# Reading a nanobody interface on profilin

The target, a profilin from the TACK group: MAQQTKKQLVHDLDFDLIFECSDSIRFVGICTTHGQLLDAKYRNGISPLLSDSGLQFSVMKSSIRHATRLDPEGNLGKPEYSITSYENVKRATIPIDSHLLLLVSFEKKADEGVIMKKILEIIKFSS

The starting binder, a 119-residue nanobody: QVKLQESGGGLVQPGESLTLSCAVSVRVSDINELGWYRQAPGKQREMVASISSRGITNYLDSVKGRFTVSRDNTKNTVKLQMNSLKPEDTAIYYCNALRLRNSRLRNYWGQGTQVTVSS

A model of the two together, with the target as the first chain:
Amino acid sequence: MAQQTKKQLVHDLDFDLIFECSDSIRFVGICTTHGQLLDAKYRNGISPLLSDSGLQFSVMKSSIRHATRLDPEGNLGKPEYSITSYENVKRATIPIDSHLLLLVSFEKKADEGVIMKKILEIIKFSS
Amino acid sequence: QVKLQESGGGLVQPGESLTLSCAVSVRVSDINELGWYRQAPGKQREMVASISSRGITNYLDSVKGRFTVSRDNTKNTVKLQMNSLKPEDTAIYYCNALRLRNSRLRNYWGQGTQVTVSS
């Protein structure tokens, strides 16, 4: 366990550290790249925009969209994140290993560049 | 604290089968995802197979149809049946447990078991 490798594909992660990246973060979840939601949390006081079944469907769709973003030639490297800006919310998908995706939603007004930079720092230093 | 112990590795010829087993020190119902990773020399560790607490399985594409992951909740074990083994399956195989509790994702690993497929 002494060897730190940046290419280790399974990370420890605390959702509270993700929420601390911005007060605008509404939701944090973890799913497999095949669309199974493993755990999720809304910030206290946030009413979900989706039903439980809607969330499961949305997670499945996020995993499919992630798969379509893989670089077929391999020249661009691995995707680090993607963001979709909806009229009412922004949502990010962040691969955290070869089979897990971190899902984050945040308020429309949020600075997505700042949020992603902070989240990527947490992921790179999680061990 | 979750402890994992692999067994069942060894040296086999191409086309042969092996069964890996992993004993888990806690009830597997307390674990969100159990699985197997492998690491060949000079390569990154990669997920081979996983099974969720709800029984949903996922497989690396190159092993689909040849490998089967299963768990036994009463014996607190997870197994990997590996059929039609190929030299490219040669690696150290690690048992993994993924626990999500109190919004904390934690990974636990076994020490690994060597699988060698010779020509």

The site on profilin comprises helix residues Phe15 and Asp16, strand residues Ile30, Thr32, Leu38, Asp39, Lys41 and Leu100, and loop residues Asp12, Leu13, Asp14, His34, Gln36, Leu37 and His99. Numbering is sequential along each chain and follows no antibody scheme.

All structures and binding effects here are computed predictions, not experimental findings. Each mutant is compared with the parent, the best design so far, and every substitution is in the binder.

## 1. Asn58Phe

Q: What does Asn58Phe in CDR2 do?

A: Predicted affinity decreases. The parent's Asn58 lies against target His34 and hydrogen bonds to it, whereas the mutant has no reliable placement. Phenylalanine cannot supply that bond, which may matter in this parent.

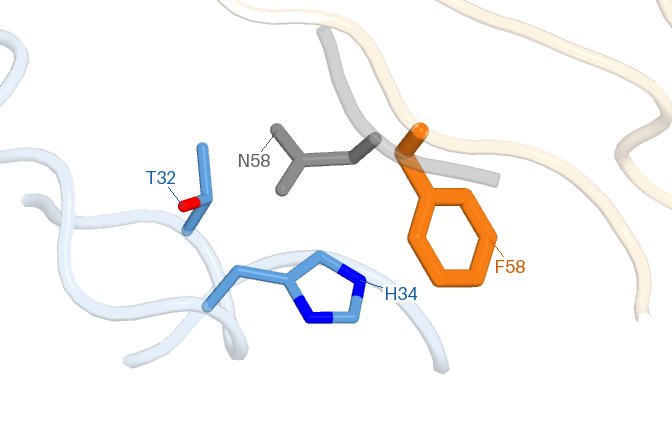
Asn58Phe beside target Thr32 and His34, with the old side chain gray, the new one orange and target residues blue. Each close-up shows one of several predicted models, with close polar atoms joined by dashes; the text counts only contacts that most of the models share.

## 2. Leu100Asn

Q: How does Leu100Asn in CDR3 fare?

A: It decreases predicted affinity. Binder Leu100 rests on target Ile30, Leu38 and Asp39; with asparagine, the binding mode is uncertain. A polar amide probably suits this largely hydrophobic patch poorly.

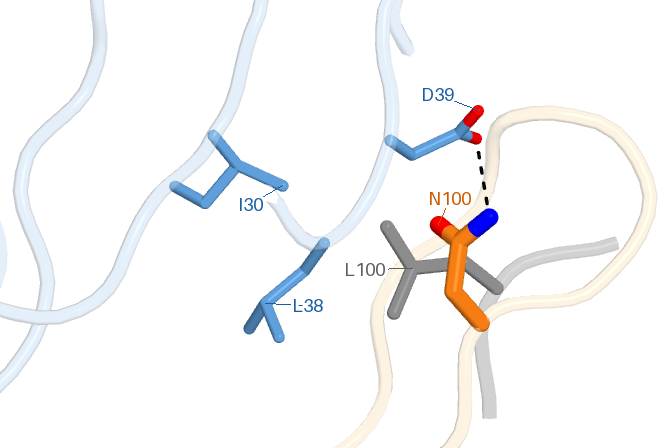
Binder Leu100Asn with target Ile30, Leu38 and Asp39.

## 3. Asn96Val

Q: What follows from Asn96Val in CDR3?

A: Predicted affinity decreases, and the mutant cannot be placed with confidence. Binder Asn96 has no lasting contact with profilin, so the contacts do not explain the loss.

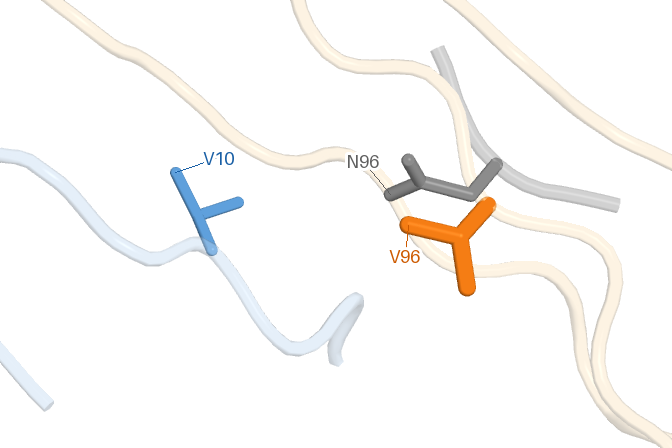
Asn96Val with target Val10.

## 4. Ile56Thr and Ser103Gly

Q: What happens when Ile56Thr in CDR2 accompanies Ser103Gly in CDR3?

A: Predicted affinity increases, and this mutant becomes the parent. Binder Ile56 leans on target Gln36, while threonine makes no steady contact. Gly103 gives up serine's packing against target Phe15, keeps the backbone-to-backbone hydrogen bond with it, and adds a bond from its own backbone to target Asp39. Glycine's flexibility may permit this, but neither substitution can be credited alone.

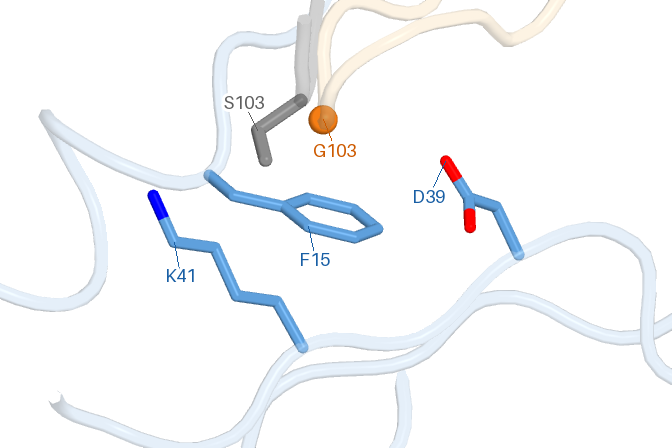
Ser103Gly with target Phe15, Asp39 and Lys41.

## 5. Gly103Val

Q: What is the effect of Gly103Val?

A: A large decrease in predicted affinity results. The backbone of binder Gly103 bonds to target Phe15 and Asp39, but the mutant finds no dependable pose. Branched valine may crowd a spot that accommodates glycine or serine.

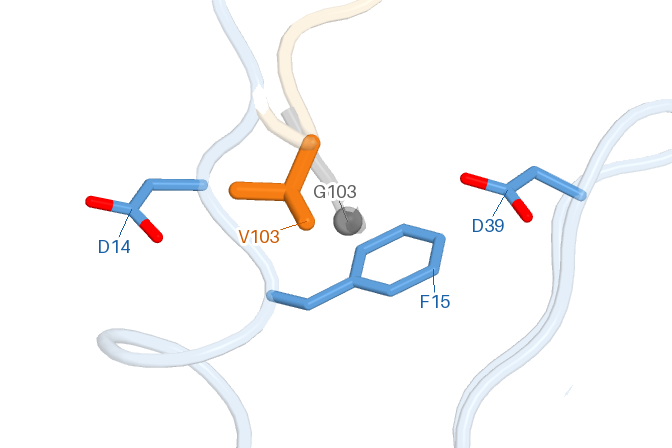
Gly103Val with target Asp14, Phe15 and Asp39.

## 6. Leu100Trp

Q: How does Leu100Trp compare with the parent?

A: Predicted affinity decreases sharply. Binder Leu100 sits against target Leu38 and Asp39, and tryptophan leaves the complex poorly defined. Together with the asparagine result, this suggests that the patch needs both hydrophobicity and a moderate size.

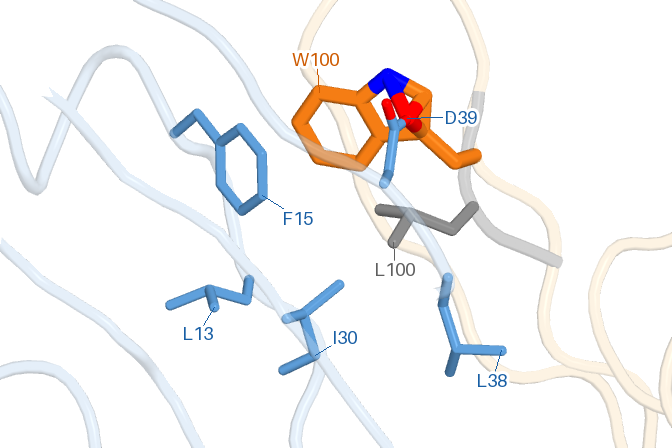
Binder Leu100Trp with target Leu13, Phe15, Ile30, Leu38 and Asp39.

## 7. Glu33Thr and Arg101His

Q: What comes of pairing Glu33Thr in CDR1 with Arg101His in CDR3?

A: The pair greatly decreases predicted affinity, and no convincing pose emerges. In the parent, Glu33 only grazes target Thr32, His99 and Leu100, and Arg101 has no consistent contact. Such sparse contacts explain little, and either substitution could be responsible.

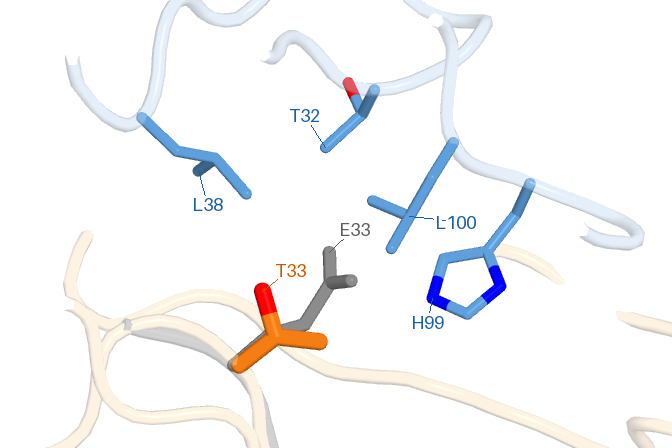
Glu33Thr, with the mutant laid onto the parent's pose, near target Thr32, Leu38, His99 and Leu100.

## 8. Asn32Gly

Q: What does Asn32Gly in CDR1 change?

A: Predicted affinity decreases. Binder Asn32 just brushes target Leu38, and glycine holds no contact. The binder also shifts, and its framework Met47 comes away from target His99. Glycine may loosen a loop that helps position the whole nanobody.

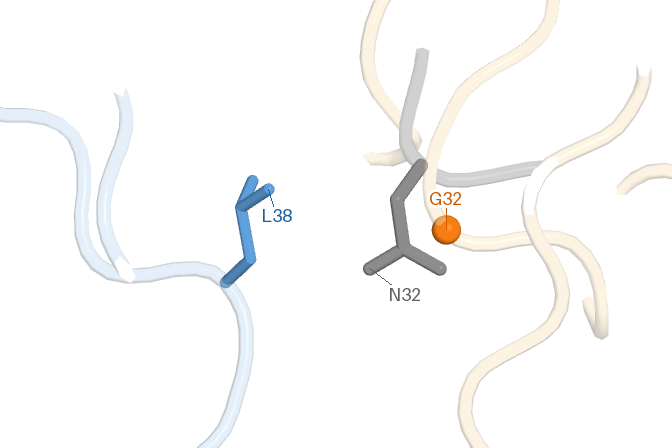
Asn32Gly with target Leu38.

## 9. Leu105Pro

Q: How does Leu105Pro in CDR3 turn out?

A: Predicted affinity increases greatly, giving a new parent. Binder Leu105 packs against target Leu13 and Ile30 and shares a backbone hydrogen bond with Leu13. Proline, which has no backbone NH, instead rests on target Leu100, and the binder moves.

Binder Asn32 now hydrogen bonds to the backbone of target Leu38, while binder Ser52 packs against target Gln36 and binder Thr56 hydrogen bonds to it. Binder Gly103 loses its bond to target Phe15, and binder Arg106 loses its packing with target Asp12 and its salt bridge to Asp14. Proline's rigid ring may favor a CDR3 shape that lets the other loops engage.

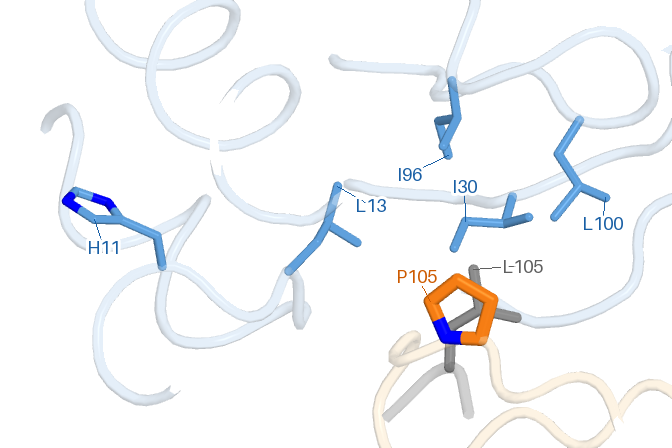
Leu105Pro with target His11, Leu13, Ile30, Ile96 and Leu100.

## 10. Ser52Phe

Q: What is the result of Ser52Phe in CDR2?

A: Predicted affinity decreases by a wide margin. Binder Ser52 fits against target Gln36, whereas the mutant has no trustworthy placement. There is probably too little room for an aromatic ring.

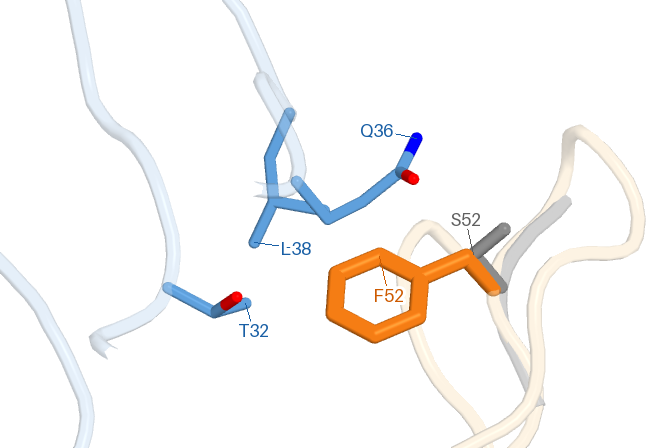
Ser52Phe, with the mutant laid onto the parent's pose, near target Thr32, Gln36 and Leu38.

## 11. Leu98Ala and Gly103Asn

Q: How do Leu98Ala and Gly103Asn, both in CDR3, fare together?

A: They bring a steep decrease in predicted affinity. In the parent, Leu98 packs against target Leu100 and the Gly103 backbone bonds to target Asp39; the mutant's pose is unresolved. Alanine may leave a hydrophobic gap, or asparagine may crowd the loop as valine seems to, but the effects cannot be separated.

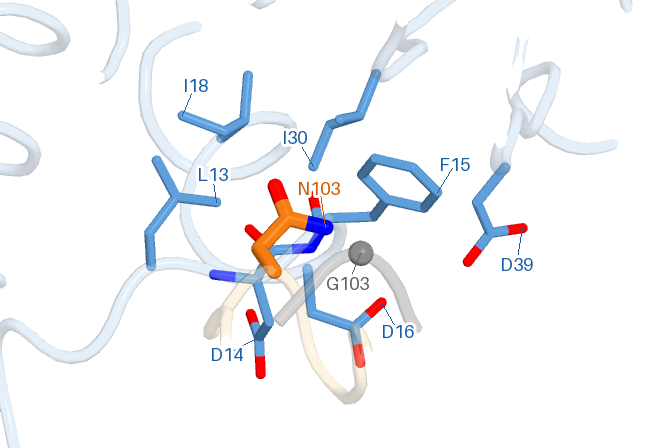
Gly103Asn, with the mutant laid onto the parent's pose, near target Leu13, Asp14, Phe15, Asp16, Ile18, Ile30 and Asp39.

## 12. Asn58Phe

Q: What does Asn58Phe do in the current parent?

A: Predicted affinity increases, and the mutant is carried forward. Here binder Asn58 touches target His34 without hydrogen bonding, and phenylalanine keeps that packing. Binder Arg54 gains contact with target Leu37, the binder's Thr56 backbone bonds to target Gln36, and binder Arg104 forms a salt bridge with target Asp12. Binder Ser52 loses its packing against target Gln36, and binder Gly103 its bond to target Asp39.

Unlike in mutant 1, asparagine has no hydrogen bond to forfeit, which may be why an aromatic ring now helps. The same substitution can act differently in a different parent.

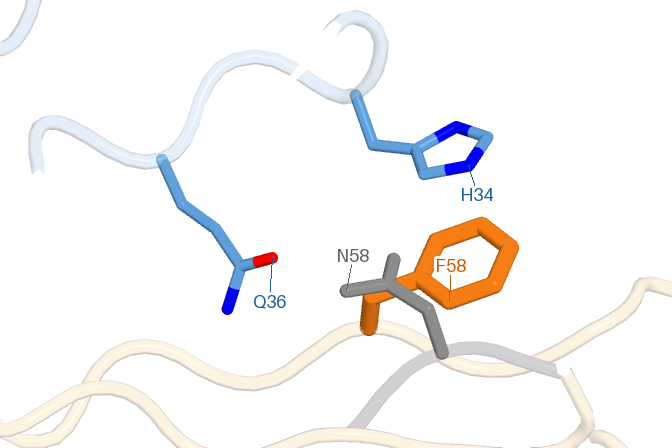
Asn58Phe with target His34 and Gln36.

## 13. Asn102Tyr and Arg104Asn

Q: What follows when CDR3 takes both Asn102Tyr and Arg104Asn?

A: Predicted affinity decreases heavily. Binder Asn102 shares a backbone hydrogen bond with target Phe15 and also bonds to Asp16, whereas tyrosine only skims target Leu13 and Asp14. Binder Arg104 packs against target Asp12 and forms salt bridges with Asp12 and Asp14; its neutral replacement merely grazes target Ser126. Either loss could weaken the hold on this acidic stretch.

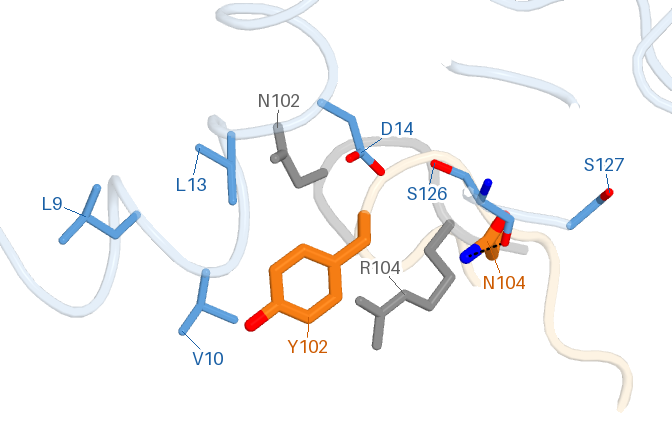
Arg104Asn and Asn102Tyr, with the parent laid onto the mutant's pose, near target Leu9, Val10, Leu13, Asp14, Ser126 and Ser127.

## 14. Asn102Glu

Q: What is the effect of Asn102Glu?

A: The decrease in predicted affinity is large. Binder Asn102's bonds to target Phe15 and Asp16 give way to faint contact with Leu13, Asp14 and Phe15. The nearby target aspartates probably repel glutamate.

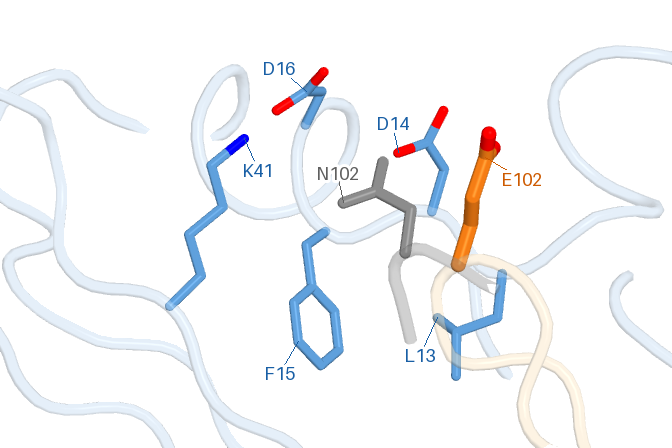
Asn102Glu with target Leu13, Asp14, Phe15, Asp16 and Lys41.

## 15. Asn102Arg

Q: How does Asn102Arg fare?

A: Predicted affinity decreases, though less than with glutamate. Arginine keeps the backbone bond to target Phe15 and adds packing and a salt bridge with target Asp14. However, the bond to target Asp16 disappears, and binder Leu100 loses contact with target Asp39. Compact, neutral asparagine seems to fit better than even a complementary charge.

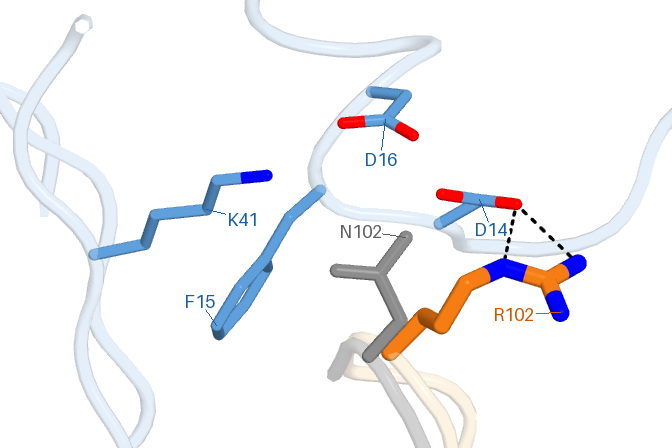
Asn102Arg with target Asp14, Phe15, Asp16 and Lys41.

## What this target wants from a binder

The best design is mutant 12, carrying Ile56Thr, Asn58Phe, Ser103Gly and Leu105Pro. Its predicted affinity is far higher than the starting binder's, and its interface is modelled with confidence.

Its sequence: QVKLQESGGGLVQPGESLTLSCAVSVRVSDINELGWYRQAPGKQREMVASISSRGTTFYLDSVKGRFTVSRDNTKNTVKLQMNSLKPEDTAIYYCNALRLRNGRPRNYWGQGTQVTVSS

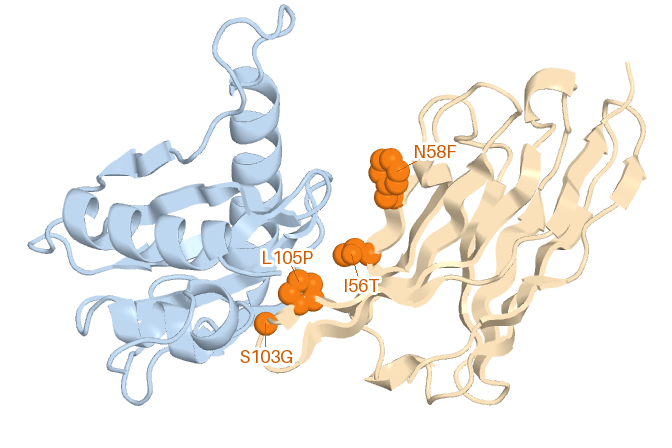
The final complex, with the target pale blue, the binder pale orange and side chains that differ from the start as orange spheres.

The predictions favor moderately sized hydrophobic side chains in CDR3: binder Leu100 against target Ile30, Leu38 and Asp39, and binder Leu98 and the rigid Pro105 against target Leu100. Polar residues meet the acidic stretch. Binder Asn102 bonds to target Phe15 and Asp16, binder Arg104 pairs with target Asp12 and Asp14, and binder Arg106 pairs with Asp12.

In CDR2, the favored design uses small hydroxyl-bearing residues, Ser50 and Thr56, to bond to target Gln36, the latter through its backbone. Binder Arg54 lies against target Leu37 and binder Phe58 against target His34, although that ring helps only in the later parent. Binder Asn32 bonds to the backbone of target Leu38, while binder Glu33 and Met47 meet target His99.

On the binder, the predictions argue against bulk at 52 or 103, a polar or oversized residue at 100, a charge at 102 (especially a negative one), and glycine at 32. Even Asn96, with no steady target contact, is better left in place than changed to valine.